Engineer: The target is a putative Se/S carrier protein-like domain-containing protein from Thermanaerovibrio, and the binder is a nanobody.
Target sequence: MAGWVYCLFESASEGMMLHRRLREVGLEHHICPSPRHLTESCGIALKMSGELVERALEAASELKLRVRVVESN
Starting binder sequence: EVQLQASGGGFVQPGGSLRLSCAASGSSERDVVMGWFRQAPGKEREFVSAILALGGGRSYYADSVKGRFTISRDNSKNTVYLQMNSLRAEDTATYYCAPTLVGLLRPGFRYWGQGTQVTVSS

Predicted complex (target, then binder):
């Protein structure tokens, strides 16, 4: 069904805002380095199962965060 | 380096229909959110529609096109479509596809590609 995805941000502070919200709601994810060839994003990403993407994007929308999502694998 | 090519524009009468296509090539990673944007002469680019390619496949629409436009994706062809029905003169614009930032529903990063012209006139 789904592999891993990265949520990418323009700034580290936006990434940490989403991270905190996802921790609060118990949505499993990992902080990791951004993929190297995606140089326009900041150096951190949130990695999660593709099955969780819609829930993560709902949280990002509530926080009005600018998030780009790319598939890995 | 991703190349996004929008196509399918043309001249159509009010009330008519067009289907736009957006094909992606040259990327080792795939954007999960792809969107359509448009720009009429003298105006800023505006959001039209976006689609999430994973999970439940949620779609988003600007209020001005809701009910008239339908976005879809064919994963086997890595292509996104915009079906435009009940076209109006105010839909006249150059249409672009791009990876989309969720939250602000605006194109992410600097990649726009060429657009496709849609002209709706009597």
């Amino acid at each position: 069904m789904a592999g891993w995805v990265y949520c990418l941000f323009e700034s580290a502070s936006e990434g940490m805002m989403l991270h905190r919200r996802l921790r609060e709601v118990g949505l499993e994810h990992h902080i990791c380095p951004s993929p190297r060839h995606l140089t326009e994003s900041c150096g951190i990403a949130l990695k999660m199962s593709g099955e969780l993407v819609e829930r993560a994007l709902e949280a990002a929308s509530e926080l009005k965060l600018r998030v780009r999502v790319v598939e890995s694998n | 380096e991703v190349q996004l090519q929008a196509s399918g524009g043309g001249f159509v009468q009010p009330g008519g229909s067009l289907r736009l296509s957006c094909a992606a090539s040259g990327s080792s990673e795939r954007d999960v959110v792809m969107g359509w944007f448009r720009q009429a002469p003298g105006k800023e680019r505006e959001f039209v529609s976006a689609i999430l390619a994973l999970g439940g496949g949620r779609s988003y629409y600007a209020d001005s096109v809701k009910g008239r436009f339908t976005i879809s994706r064919d994963n086997s062809k890595n292509t996104v479509y915009l079906q435009m029905n009940s076209l109006r003169a105010e839909d006249t614009a150059t249409y672009y596809c791009a990876p989309t930032l969720v939250g602000l529903l605006r194109p992410g990063f600097r990649y726009w590609g060429q657009g496709t012209q849609v002209t709706v006139s009597s």
Structures and changes in binding alike are computed here, not measured. Numbering runs sequentially along each chain. The starting binder is the first working design, and the first candidate is G103K. Gly103, in CDR3, only grazes the target's Leu65. Which is predicted to bind more tightly, the candidate or the working design?

Analyst: Neither; the predictions put them about level, so the working design keeps Gly103. Lys103 brushes the target's Ser61, and the salt bridge from the binder's Arg30 to the target's Glu71 is missing from the new model. Perhaps the long, charged side chain simply finds no strong partner here.

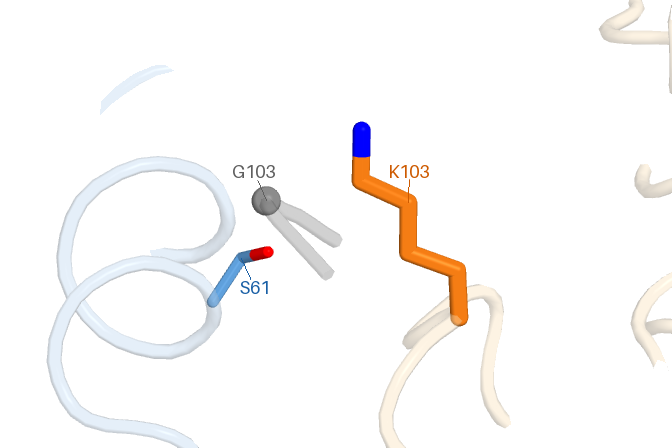
G103K, with the old binder laid onto the new pose: old side chain gray, new one orange, and the target's Ser61 blue. Only one of the repeated predictions is pictured each time, with dashes for its possible hydrogen bonds; the text goes by what most predictions agree on, which may be fewer bonds.

Engineer: Next is S28D + D31S + R58Y + F109P. Ser28 has no steady contact. Asp31 forms a salt bridge with the target's Arg68, Arg58 sits lightly against Glu54, and Phe109 packs against Glu40, Ser41 and Arg68. Would the complex be more or less stable?

Analyst: Less stable, by prediction, so none of the four is carried forward. The model settles on no reliable placement for this candidate, so its new contacts can't be read. Proline lacks the aromatic ring that Phe109 lays on the target, which may contribute, but the four replacements can't be separated.

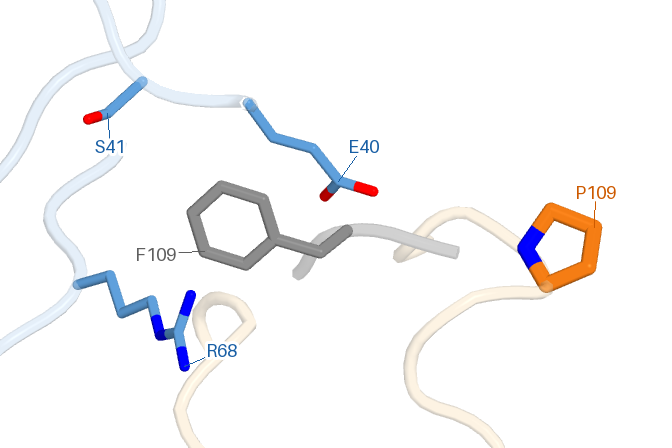
F109P, with the variant laid onto the earlier design's pose, beside the target's Glu40, Ser41 and Arg68.

Engineer: Now a single replacement in CDR1, E29Y. Glu29 hydrogen-bonds to the target's His37 and packs against it. What happens to predicted binding?

Analyst: It likely goes up, and E29Y joins the working design. Tyr29 is modelled against a wider patch: Tyr6, Pro35, Leu38, Val70, Glu71 and Ser72. Next to it, Arg30 gains a hydrogen bond to Asn73. The likely reason is that a large aromatic side chain covers this mostly nonpolar patch better than a small acid does.

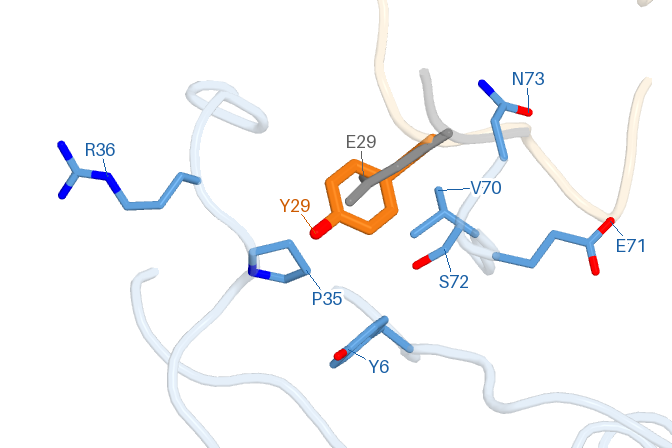
E29Y beside the target's Tyr6, Pro35, Arg36, Val70, Glu71, Ser72 and Asn73.

Engineer: With Tyr29 in place, consider V33G + G108K. Val33, in CDR1, lightly touches the target's Leu57 and Val69, while Gly108, in CDR3, has no steady contact. How would the pair change the predicted engagement?

Analyst: It weakens it greatly, and the working design stays as it was. No dependable pose emerges, so there are no new contacts to describe. Glycine gives up valine's nonpolar side chain near Leu57 and Val69, which could matter, but the share owed to G108K is unknown.

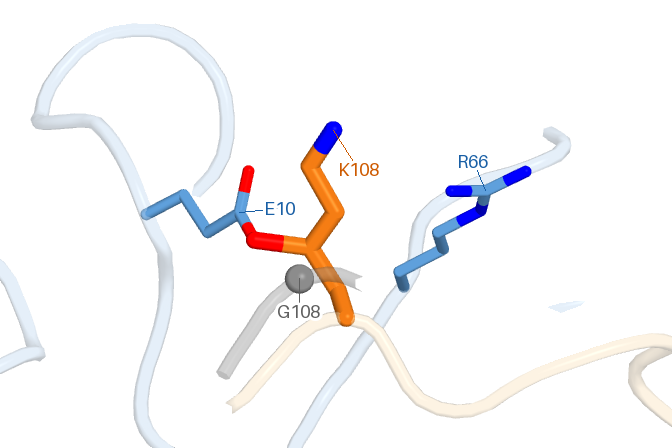
G108K beside the target's Glu10 and Arg66.

Engineer: The next candidate is S28Y + Y29F + R30G + V102I. In the working design Ser28 pairs backbone to backbone with the target's Asn73, and Tyr29 covers its patch from Tyr6 to Ser72. Arg30 holds Glu71 through a salt bridge and a backbone pairing, and also bonds to Asn73. Val102, in CDR3, packs on Leu57 and Ser61 and pairs its backbone with Val67. Which is predicted to bind more tightly?

Analyst: The working design, by a wide margin, so all four old residues stay. The candidate's pose is again too uncertain to read. One plausible factor is R30G, which removes the positive charge facing Glu71, though nothing here isolates it from the other three.

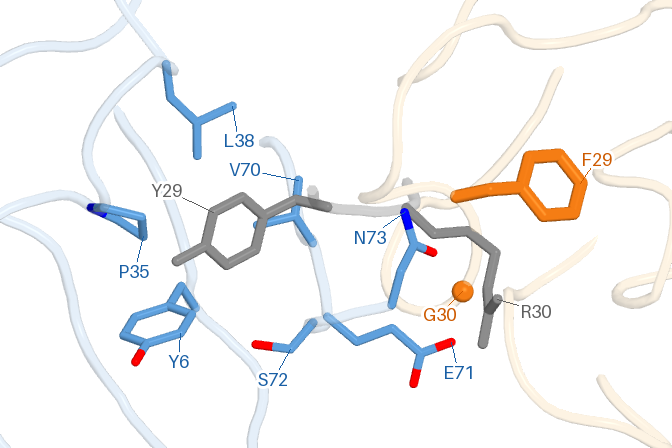
Y29F and R30G, with the variant laid onto the earlier design's pose, beside the target's Tyr6, Pro35, Leu38, Val70, Glu71, Ser72 and Asn73.

Engineer: Back to position 33, this time alone: V33W. Val33 still makes only light contact with Leu57 and Val69. More stable or less?

Analyst: Much less stable, by prediction, and Val33 remains. Trp33 touches the same two target residues, just as lightly. Elsewhere, Arg30 loses its hydrogen bond to Asn73, Phe109 now packs on the target's Phe9 and Glu10, and the binder's Glu1 comes near Glu40, a like charge. My inference is that tryptophan is too bulky for this spot.

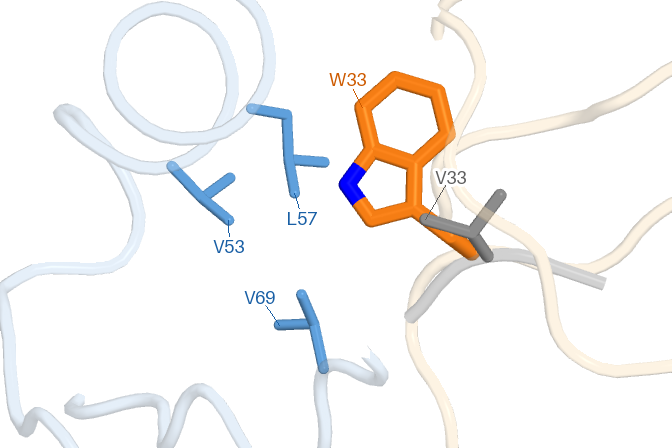
V33W beside the target's Val53, Leu57 and Val69.

Engineer: Then S28T + D31I, both in CDR1. Ser28 has its backbone pairing with Asn73, and Asp31 its salt bridge with Arg68. Where does predicted binding go?

Analyst: Sharply down, so neither replacement is kept. The model gives no trustworthy placement. Isoleucine has neither charge nor polar group to offer Arg68, which may explain part of the loss; the effect of S28T can't be told apart from it.

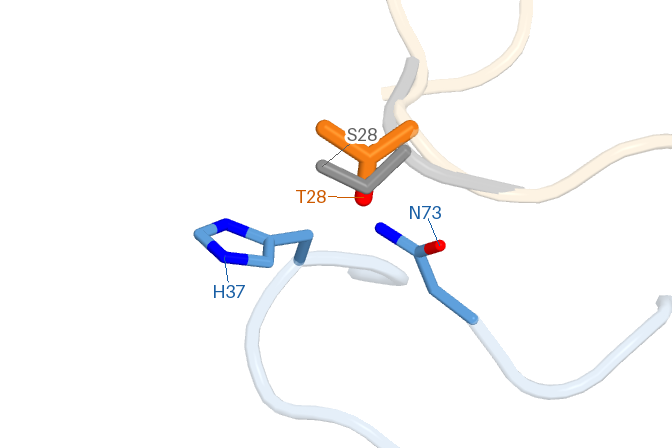
S28T beside the target's His37 and Asn73.

Engineer: What about Y29H + F109H? Tyr29 covers the patch described earlier, and Phe109 now packs on Arg68 alone. Does the pair strengthen or weaken the modelled engagement?

Analyst: It weakens it, and both aromatic residues stay. His29 still packs on Pro35, His37, Leu38 and Val70, and its side chain hydrogen-bonds to His37 and to the backbone of Glu71. His109, however, has no steady contact. Arg30 also loses its bond to Asn73, and Val32 its packing on Glu71. Histidine is smaller and more polar than either residue it replaces, so lost nonpolar coverage is a reasonable guess, with the blame unassigned between the two sites.

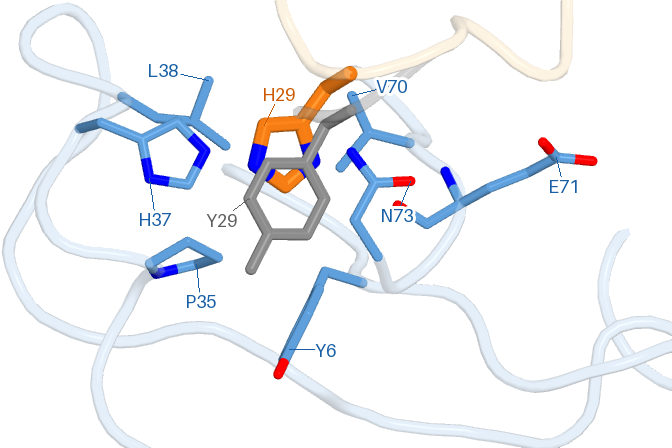
Y29H beside the target's Tyr6, Pro35, His37, Leu38, Val70, Glu71 and Asn73.

Engineer: Another group: S28Q + Y29V + R58Y + R110H. Ser28 and Tyr29 have the contacts already given, Arg58 grazes Glu54, and Arg110, late in CDR3, packs on Glu40. Candidate or working design for tighter predicted binding?

Analyst: The working design, and by a large predicted margin; nothing is carried forward. No reliable pose is available for the candidate. Valine at 29 is much smaller than tyrosine and has no ring to spread over the patch, which may be part of the problem, but four replacements arrive together.

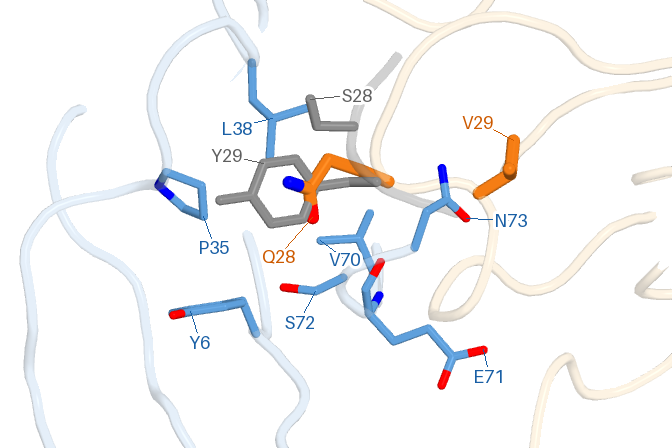
Y29V and S28Q, with the variant laid onto the earlier design's pose, beside the target's Tyr6, Pro35, Leu38, Val70, Glu71, Ser72 and Asn73.

Engineer: Now D31Q + L52V + A53V + R58T. Asp31 has its salt bridge with Arg68. In CDR2, Leu52 packs on the target's Glu54, Ala53 has no steady contact, and Arg58 grazes Glu54. Is the complex expected to be more or less stable?

Analyst: More stable, and all four enter the working design. Gln31 gives up the salt bridge and lightly touches Arg68, Val69 and Val70. Val52 packs on both Glu54 and Leu57, while Val53 still has no steady contact. Thr58 packs on Glu54 and hydrogen-bonds to it through both backbone and side chain, and the backbones of Gly56 and Gly57 bond to Glu54 too. Some contacts go: Tyr29 no longer packs on Glu71, and Arg30 loses Asn73. The closer grip on Glu54 probably outweighs those losses, though no single replacement can claim the gain.

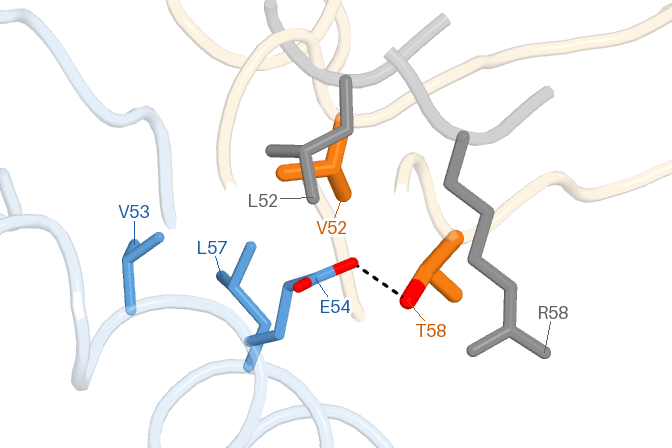
L52V and R58T beside the target's Val53, Glu54 and Leu57.

Engineer: From this new working design, take Y29R + G57S. Tyr29 packs on Pro35, Leu38, Val70 and Ser72, and the backbone of Gly57 bonds to Glu54. What is the likely effect on binding?

Analyst: A large drop, by prediction, so Tyr29 and Gly57 stay. Arg29 still packs on Pro35, Leu38 and Val70, and its side chain bonds to the backbone of Glu71 and Ser72, but Ser57 has no steady contact. The whole pose shifts: Arg30 loses its salt bridge with Glu71, and Val52 its packing on Glu54 and Leu57. Arginine brings a positive charge where an aromatic ring sat, which may suit the nonpolar part of the patch less well. The two replacements remain entangled.

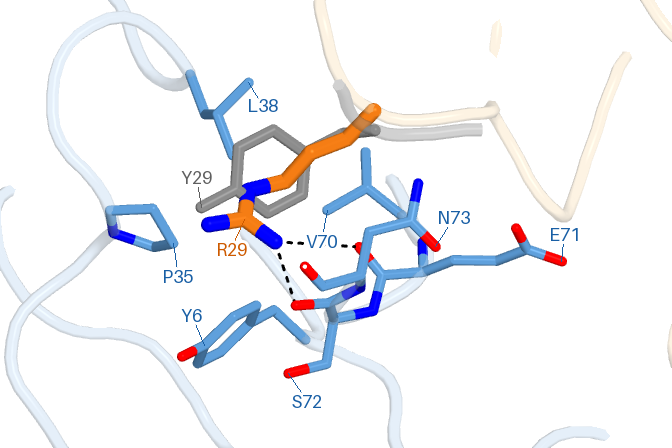
Y29R beside the target's Tyr6, Pro35, Leu38, Val70, Glu71, Ser72 and Asn73.

Engineer: Next, S28H + L54P + G55F + G103R. Ser28 grazes Glu71 and Asn73, Leu54 packs on Val53, and Gly55 grazes Glu54. Gly103 lies lightly along Ala60, Ser61, Lys64 and Leu65. How does the predicted engagement change?

Analyst: It becomes far weaker, and none of the four is adopted. His28 packs on His37, Phe55 reaches Met1, Ala2 and Glu51, and Pro54 and Arg103 make only light contact. The pose moves, and the backbone bonds from Gly56, Gly57 and Thr58 to Glu54 disappear. Losing that cluster probably costs more than Phe55 gains, but which replacement causes the shift is unclear.

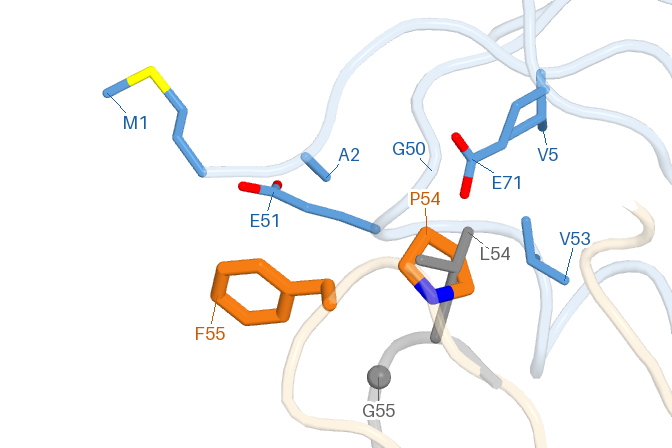
L54P and G55F beside the target's Met1, Ala2, Val5, Gly50, Glu51, Val53 and Glu71.

Engineer: Position 103 again, by itself: G103L. Gly103 has the same light contacts with Ala60, Ser61, Lys64 and Leu65. Which version is modelled as the tighter binder?

Analyst: The working design, clearly; G103L is predicted to be far worse, so glycine stays. Leu103 actually packs on Lys64 and Leu65, more firmly than glycine does. The contacts therefore don't explain the result.

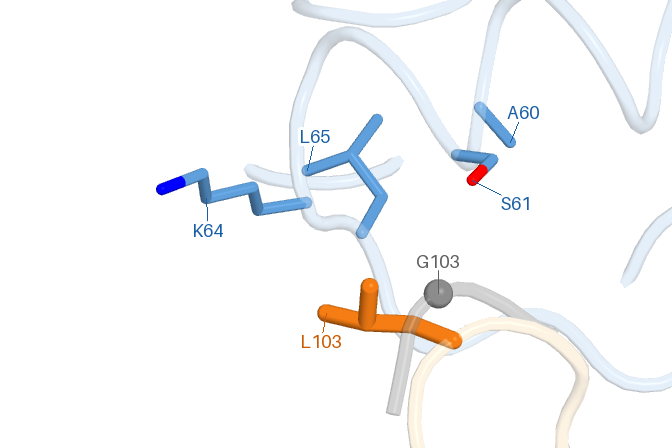
G103L beside the target's Ala60, Ser61, Lys64 and Leu65.

Engineer: And G57R alone? The backbone of Gly57 bonds to Glu54, and arginine would bring a positive charge close to that acid. Is the complex more or less stable?

Analyst: Less stable, by prediction, so Gly57 is retained. Arg57 only grazes Glu54, and the backbone bonds from both 56 and 57 are lost. Val52 no longer packs on Leu57, nor Leu54 on Val53. New packing by Glu1 on Leu38, Val33 on Val69 and Pro99 on Arg68 doesn't appear to compensate. The likeliest reading is that the large side chain crowds a tight contact.

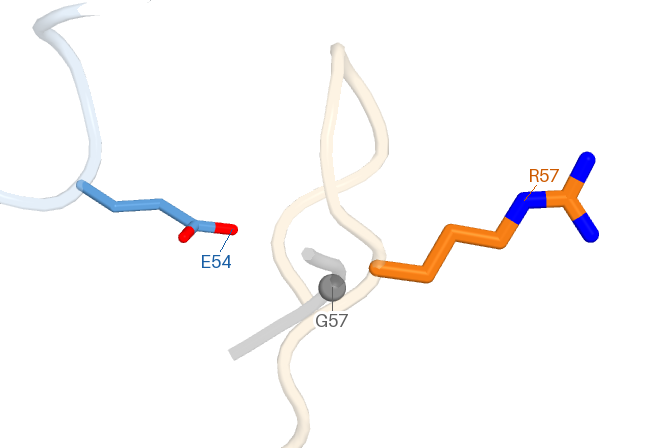
G57R beside the target's Glu54.

Engineer: One residue earlier, with a CDR3 partner: G56K + R106E. The backbone of Gly56 bonds to Glu54, and Arg106 has no steady contact. What happens to predicted binding?

Analyst: It likely goes up, and both replacements join the working design. Lys56 keeps the backbone bond to Glu54, Glu106 lightly touches Arg66, and Leu101 now packs on Glu10 as well. Each new charge is opposite to that of its target neighbor, which may help, although the two contributions can't be divided.

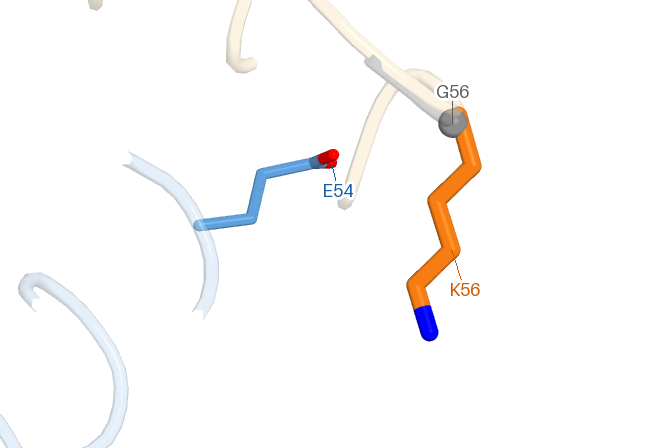
G56K beside the target's Glu54.

Engineer: Finally for CDR3, L104T. Leu104 packs on the target's Arg66. Does threonine change the engagement?

Analyst: It leaves the predicted engagement about unchanged, so Leu104 stays. Thr104 also packs on Arg66, while the backbone bond from Ser28 to Asn73 is lost. Retaining the Arg66 contact may be why so little changes.

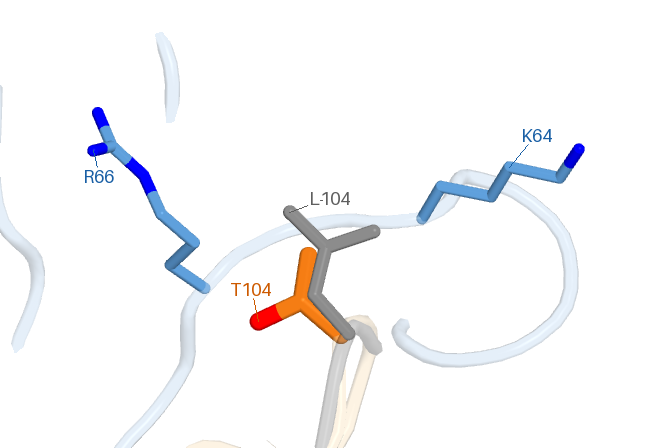
L104T beside the target's Lys64 and Arg66.

Engineer: So where does the working design end up?

Analyst: It is the best of the set, predicted to bind far better than the starting binder, and it carries E29Y, D31Q, L52V, A53V, G56K, R58T and R106E.
Final binder sequence: EVQLQASGGGFVQPGGSLRLSCAASGSSYRQVVMGWFRQAPGKEREFVSAIVVLGKGTSYYADSVKGRFTISRDNSKNTVYLQMNSLRAEDTATYYCAPTLVGLLEPGFRYWGQGTQVTVSS

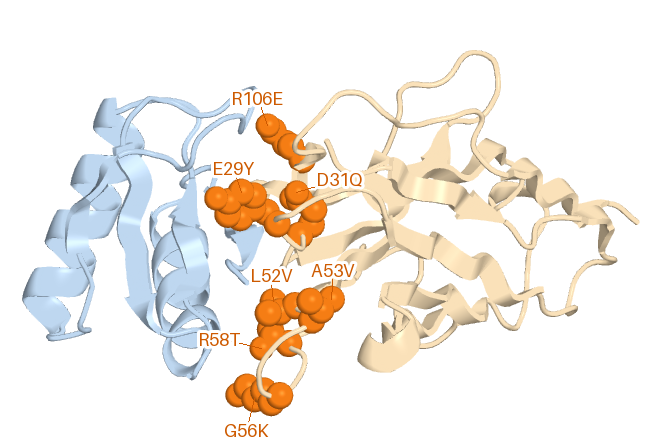
The whole final complex, with the target pale blue, the binder pale orange, and the side chains that differ from the start as orange spheres.

Engineer: What does this target want from a binder?

Analyst: The predictions favor three areas of contact. In CDR1, position 29 wants a broad aromatic side chain over Pro35, Leu38 and Val70; tyrosine beats glutamate on its own, while phenylalanine, histidine, valine and arginine all lose in groups. Arg30 suits Glu71, and Val32 pairs its backbone with Val69. Position 31 faces Arg68 and does well with a polar residue such as glutamine, though serine and isoleucine both sit in losing groups. Position 33 favors valine: tryptophan alone is much worse.

In CDR2, the prize is Glu54. Val52 and Thr58 pack on it, and the backbones of 56, 57 and 58 bond to it. Lysine is accepted at 56, but 57 is best left as glycine, since arginine alone hurts.

In CDR3, nonpolar side chains at 101 and 102 cover Arg66, Arg68 and Leu57, and Val102 also pairs its backbone with Val67. Position 104 tolerates leucine or threonine. Phe109 on Arg68 looks worth keeping, since proline and histidine there appear only in losing groups. Gly103 is also the safe choice: lysine gained nothing in the starting design, and leucine was far worse later.

Above all, avoid bulk at 33, 57 and 103, and avoid giving up the aromatic ring at 29. Extra contact at one residue doesn't guarantee a better prediction if the rest of the interface pays for it.